Student: What is the target, and where does the binder sit?

Tutor: It is a DUF4911 domain-containing protein from Caldisphaera, possibly just one domain of it. A nanobody covers a set of its strands and the neighboring loops. All structures and binding outcomes here are computed, not measured.

Student: Here are the sequences, each numbered sequentially rather than by an antibody scheme.

Target: MQHKKLYRIYFTEFNDENFENIVKILKDKYNSQVNVIKSNVIDEFRAIELYLDSDSYLGEIKNLITSLTSSQYVRVDFIDTTR

Starting nanobody: QVQLQESGGGLVQAGGSLRLSCAASGNTFNILRMGWYRQAPGKERELVASISLNGKADYADSVKGRFTISRDNAKNTVYLQMNSLKPEDTAVYYCAAYVVLFGPSPYVPYREYVYWGQGTQVTVSS

Predicted structure:
């Protein structure tokens, strides 16, 4: 049972190519499945789900996303799905 | 909840200028976009201009070059500078705020909402 800890990653990004690059970087760095949730209202609002094996990645992920986008809005939530 | 307060509407002669303001209060942390819509009598509400958190603006074709939208993120306030006004610009102008709300539920990641102001009348006489 691999990667049971869900992270939800939210940021603004207008450039689709940069968004796709960020998704690729997450997949490569964490060797994990990445799910994209599409916005229906705010086109620049991006949402990504990422499953990992511990609850220790919040700060690391937030720092990574912040470095990859010029966004003024970056949020990372941890959701424990094992309950 | 988000509350929106418009100001700056009024009566002006064709060729004149007005500046609208809209201040947001309440749960303003997740306002990602603000904008202005207008509705003339007997017509549907239409987008005039919107501006993102990062300052990227979009305009209706009918107002490009005459109207300028701007945003002060520290004050959660959006402005619409309206120049070269025409009688066709006569309408009630509504402020809108596009918000993302995060709930505690693991089943619904977030919800997107649009909040509306009460409107301010702009009347352009010929």

What does F102L+P109I+E112Y do in the binder's CDR3?

Tutor: It ranks about the same. L102 keeps the target's Y10 and R75 but loses F45 and Y73, while I109 adds contact with E49. Y112 trades glutamate's hydrogen bonds to the target's loop backbone for packing on I42 and F45. Gains and losses may cancel, and the start remains the current lead.

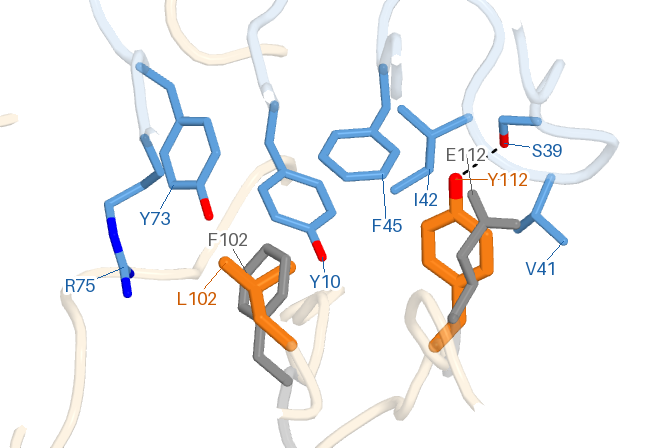
E112Y and F102L near target Y10, I42, F45 and R75, with old side chains gray, new ones orange and target residues blue. These views use one predicted model apiece and draw its polar contacts as dashes; a bond that most other predictions lack is treated as absent in the text.

Student: And F102G+S105L+Y110F?

Tutor: The predicted effect is neutral. Glycine gives up most of the packing at 102, but the binder's backbone gains hydrogen bonds to target R8 and Y10, perhaps compensating. F110 keeps the contacts of the tyrosine it replaces.

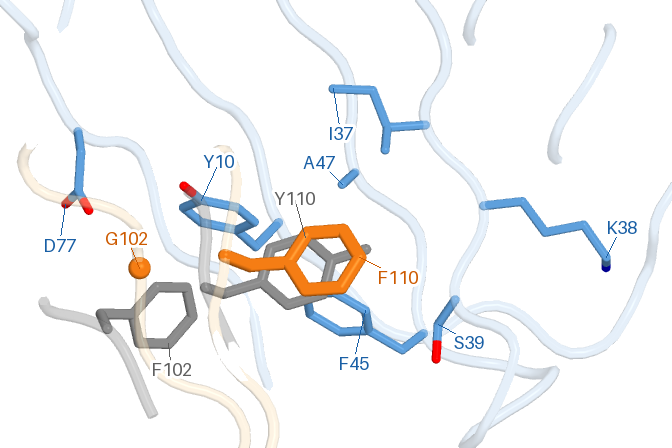
Y110F and F102G near target Y10, I37, F45 and A47.

Student: What about S52L+L53Y in CDR2, together with F102A?

Tutor: That ranks far worse, with no reliable placement on the target. Binder S52 and L53 originally lie against target F14 and Y73. Since even glycine is tolerated at 102 in another combination, crowding in CDR2 is a plausible cause.

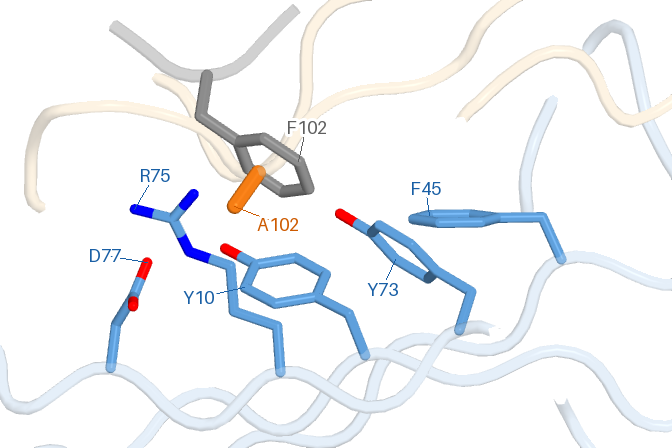
F102A near target Y10, F45, Y73 and R75.

Student: How does R33S+K56L fare?

Tutor: It is expected to be a weaker binder. In CDR1, the salt bridge from R33 to target E44 becomes a hydrogen bond from serine, while L56 still touches target F14. Losing the charge pair may be the cost, though binder N30 also loses its bond to target Y73.

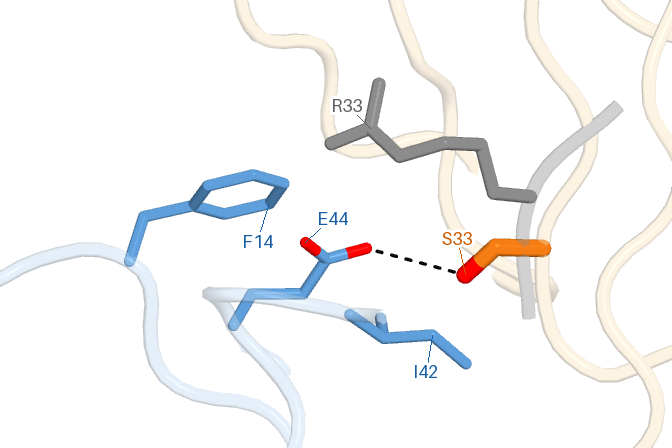
R33S near target F14, I42 and E44.

Student: Suppose we take N30K+V100N+F102D.

Tutor: The predicted effect is strongly negative, and the pose is uncertain. Binder V100 and F102 pack against target F45 in the current lead, so polar replacements probably suit that aromatic surface poorly. N30's bond to target Y73 may be lost too.

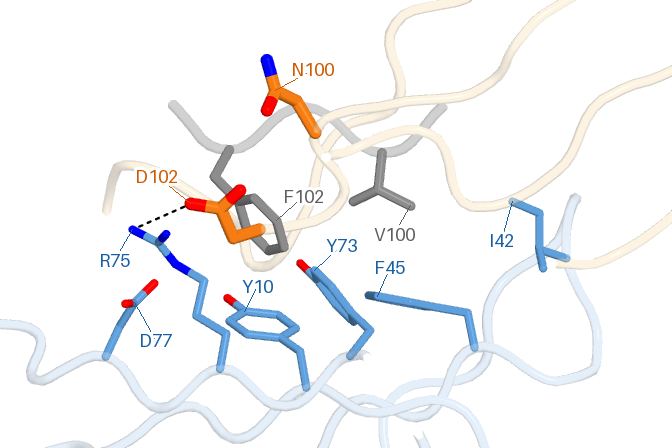
F102D and V100N near target Y10, F45, Y73 and D77.

Student: And N30R+P109G?

Tutor: It ranks worse. R30 rests against target Y73 instead of hydrogen bonding to it. G109 only grazes the target where proline fits against R8 and I37, and glycine may also loosen CDR3.

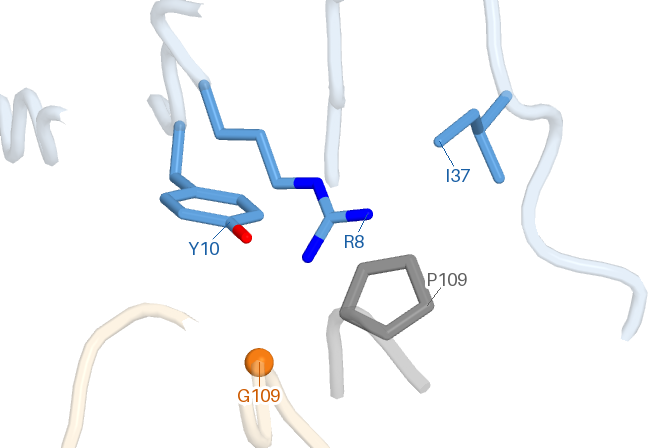
P109G near target R8, Y10 and I37.

Student: What happens with F29Y+E112S?

Tutor: Predicted binding is much weaker, with no dependable pose. Binder F29 has no lasting contact, whereas E112 hydrogen bonds to target S39 and the backbone of N40, V41 and I42. Serine may be too short for that job, though the swaps aren't separated.

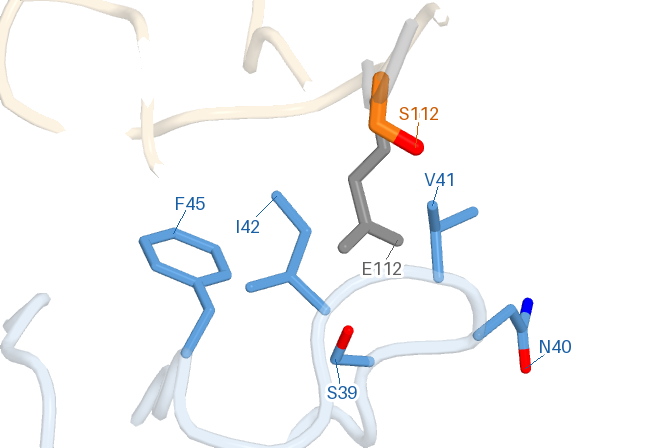
E112S laid onto the earlier design's pose, near target S39, N40, V41 and I42.

Student: What about F29S+L32I in CDR1?

Tutor: This ranks better and becomes the current lead. I32 keeps leucine's packing on target I42, F45 and Y73 and adds E44, which also gains a hydrogen bond from binder S52. S29 just brushes target Y73. The differently branched side chain may fit more snugly, but either swap could be responsible.

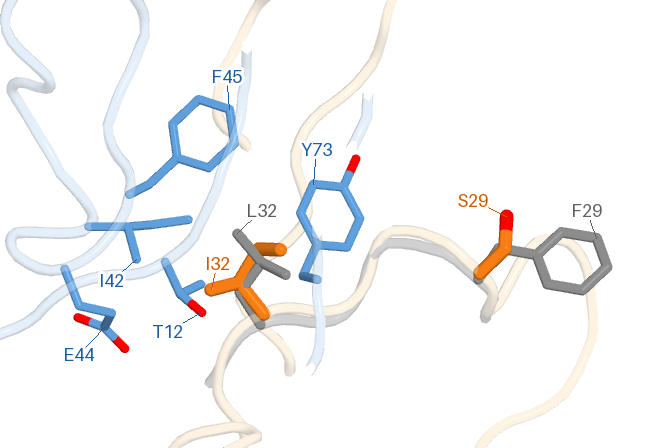
L32I and F29S near target I42, E44, F45 and Y73.

Student: From there, F102L+E112F?

Tutor: A much weaker binder is expected, and it cannot be placed with confidence. Phenylalanine cannot make E112's side-chain hydrogen bonds to the target's S39 loop, which may matter in this background.

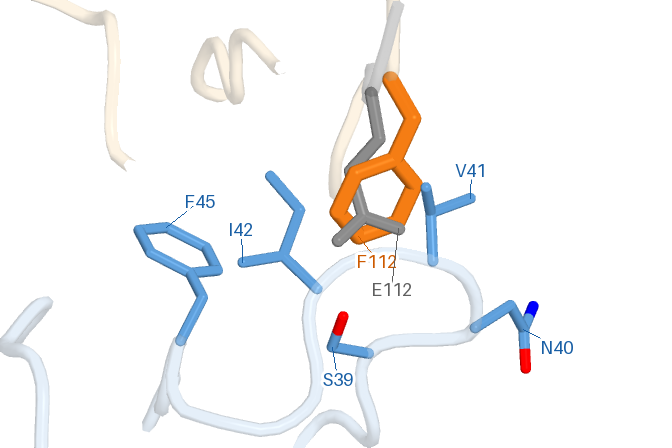
E112F laid onto the earlier design's pose, near target S39, V41, I42 and F45.

Student: And V100I+E112F?

Tutor: It also ranks far worse, without a settled pose. Isoleucine adds bulk where binder V100 meets target F45, but the shared swap makes E112F the likelier culprit on the current lead.

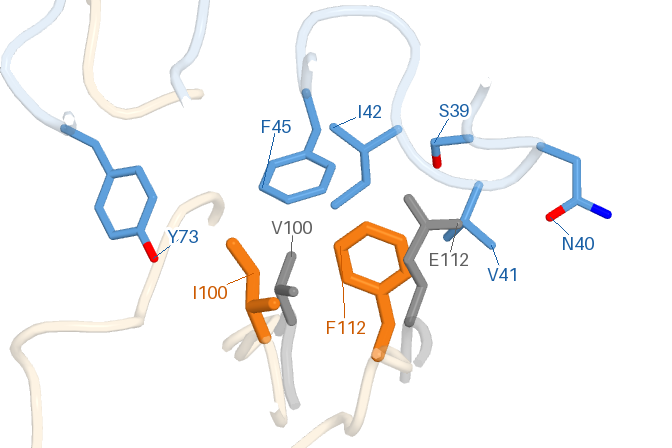
E112F and V100I near target S39, V41, I42 and F45.

Student: How about S52T+K56H in CDR2?

Tutor: The predicted effect is sharply negative. Both new residues still touch target F14, but position 52 loses its bond to E44. Binder N54 leaves target F14, and N30 loses its bond to Y73. These modest changes don't fully explain so large a drop.

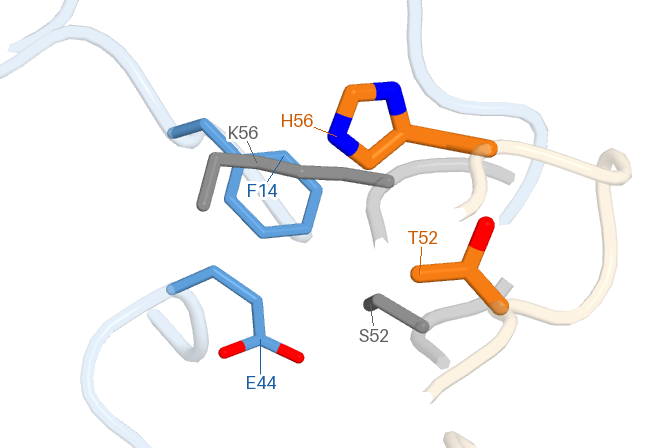
S52T and K56H near target F14 and E44.

Student: What does S52A+F102L+V108G give?

Tutor: The ranking is essentially unchanged. A52 keeps target F14 without the bond to E44, so that bond seems dispensable. L102 covers target Y10 and R75 as phenylalanine does, and G108 gains a backbone bond to R8.

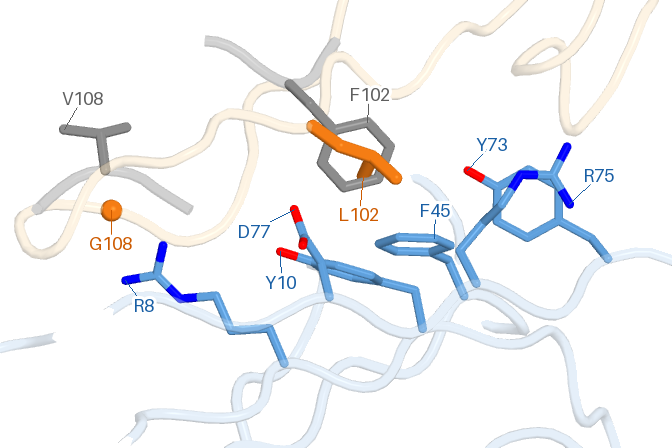
F102L and V108G near target R8, Y10 and R75.

Student: And F102W+P106Y?

Tutor: It ranks far worse. W102 adds packing on target Y73 and a hydrogen bond to D77, while Y106 reaches target L6, Y51 and T81. The added contacts don't explain the result, though the bulk or the lost proline might strain CDR3.

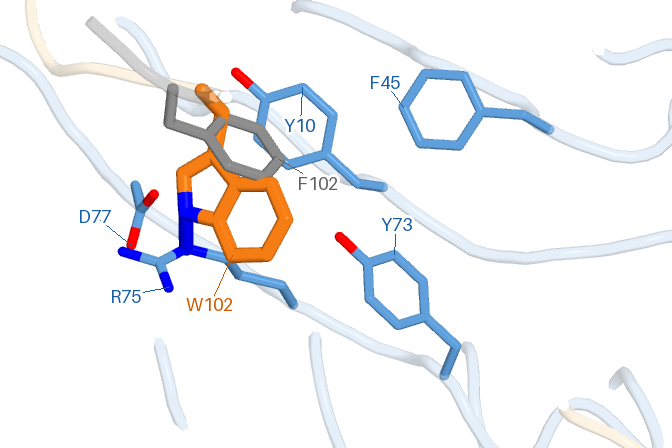
F102W near target Y10, Y73, R75 and D77.

Student: What about S52A+F102L+Y113E?

Tutor: This is expected to be a stronger binder, and all its swaps enter the current lead. A52 and L102 behave as they do alongside V108G, and binder S29 again gains a backbone bond to target R75. The comparison points to Y113E or to keeping V108. Binder position 113 has no stable target contact before or after, so the contacts leave the gain unexplained.

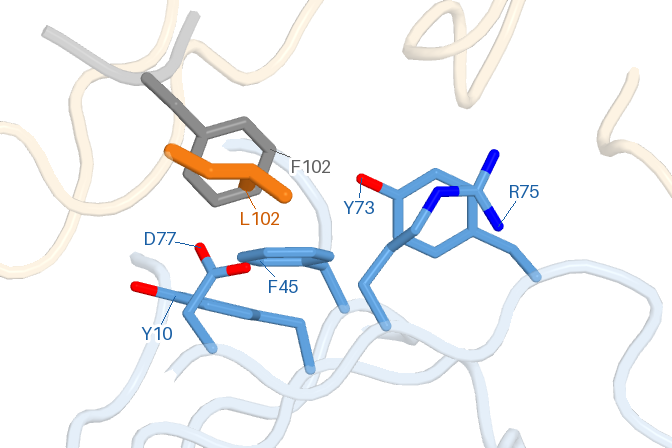
F102L near target Y10, F45 and R75.

Student: How does L53S+N54Q+V108Y do?

Tutor: The predicted effect is heavily negative, with no trustworthy pose. Serine would shrink binder L53's hydrophobic contact with target Y73, glutamine lengthens the residue against F14, and tyrosine adds bulk near R8. Any of these could be at fault.

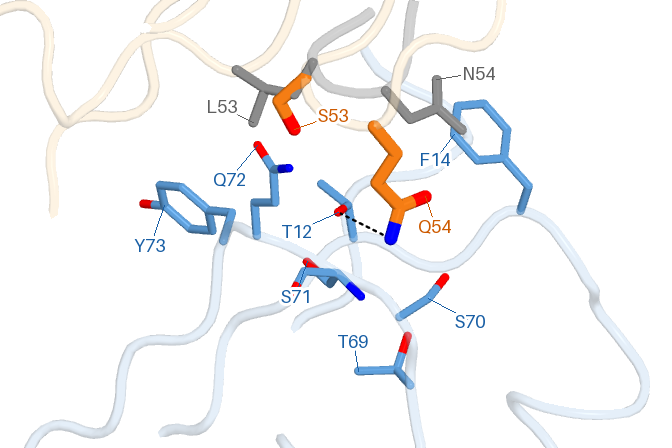
N54Q and L53S near target F14, Q72 and Y73.

Student: And K56L+Y110T?

Tutor: It ranks level with the current lead. L56 keeps target F14. T110 gives up target I37 and A47 but still packs on Y10 and F45, and hydrogen bonds to Y10, which may offset the missing ring. K56L's presence here also makes R33S the likelier problem in their earlier pairing.

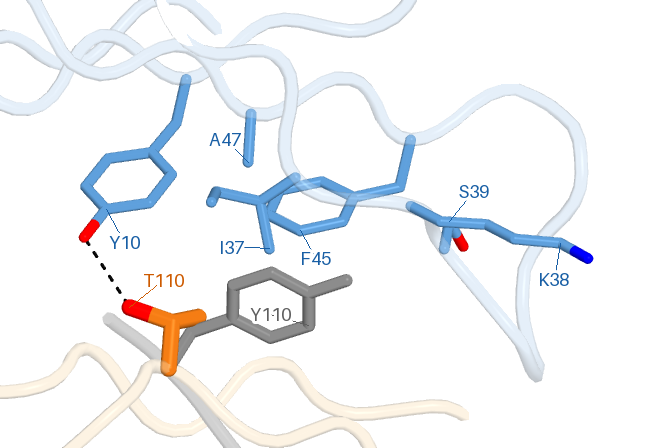
Y110T near target Y10, I37, F45 and A47.

Student: What comes of R33Y+G103W?

Tutor: Binding is predicted to be far weaker, and the placement is unresolved. Tyrosine cannot form R33's salt bridge with target E44. Tryptophan may also be crowded where binder G103 skims target R8, Y10 and I79.

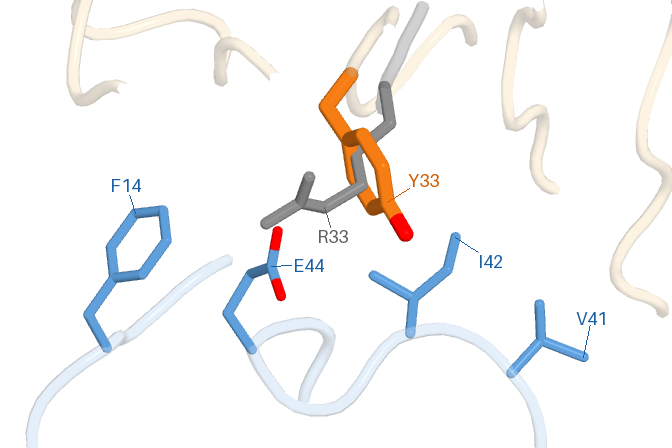
R33Y near target F14, I42 and E44.

Student: What about P104N+E112F?

Tutor: It ranks better, and both swaps join the current lead. F112 gives up the hydrogen bond to target S39 and extends its packing from V41 to I42 and F45, a hydrophobic patch suited to a ring. N104 only grazes target I79. Compared with the earlier F102L+E112F, this design also has A52, N104 and E113, so phenylalanine's value apparently depends on its surroundings.

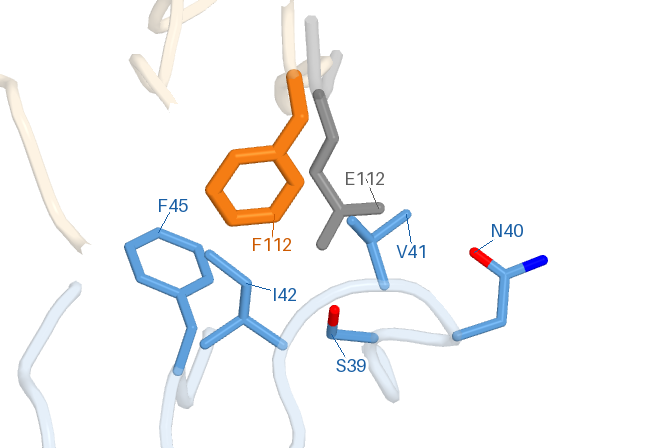
E112F near target S39, V41, I42 and F45.

Student: And L102F+F112E?

Tutor: The predicted effect is negative. F102 adds target F45 and Y73, and E112 regains hydrogen bonds to the S39 loop but loses packing on I42 and F45. Binder S29 also loses its bond to target R75. The leucine and phenylalanine pair seems preferable here, though neither is isolated.

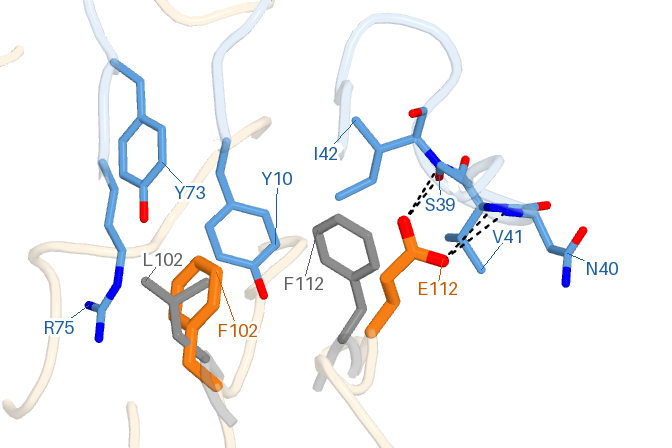
F112E and L102F near target Y10, S39, V41, I42 and R75.

Student: Which design is best overall?

Tutor: The one carrying F29S+L32I+S52A+F102L+P104N+E112F+Y113E. It ranks far better than the start, and its predicted interface is confident.

Final nanobody: QVQLQESGGGLVQAGGSLRLSCAASGNTSNIIRMGWYRQAPGKERELVASIALNGKADYADSVKGRFTISRDNAKNTVYLQMNSLKPEDTAVYYCAAYVVLLGNSPYVPYRFEVYWGQGTQVTVSS

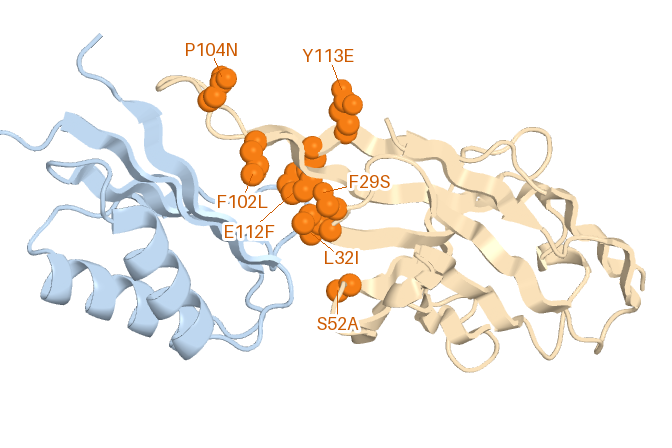
The final complex, with the target pale blue, the binder pale orange and side chains that differ from the start as orange spheres.

Student: So what does this target want from a binder?

Tutor: The predictions favor hydrophobic cover for the target's V41, I42, F45 and Y73, supplied by binder I32, L53, Y98, V100 and F112. They favor R33 opposite target E44, N30 bonding to Y73, and small A52 beside F14. Along the target's strands, binder L102, P109 and Y110 pack around Y10, while the CDR3 backbone bonds to R8 and Y10. Position 110 tolerates phenylalanine or threonine in the combinations tried.

The predictions disfavor combinations that remove R33's charge, enlarge position 52, make 100 and 102 polar, or put tryptophan at 102 or 103. Phenylalanine at 112 is favored only in the later background, which includes N104 and E113. Since the swaps come in groups, these preferences are inferences, and extra contacts alone do not ensure stronger predicted binding.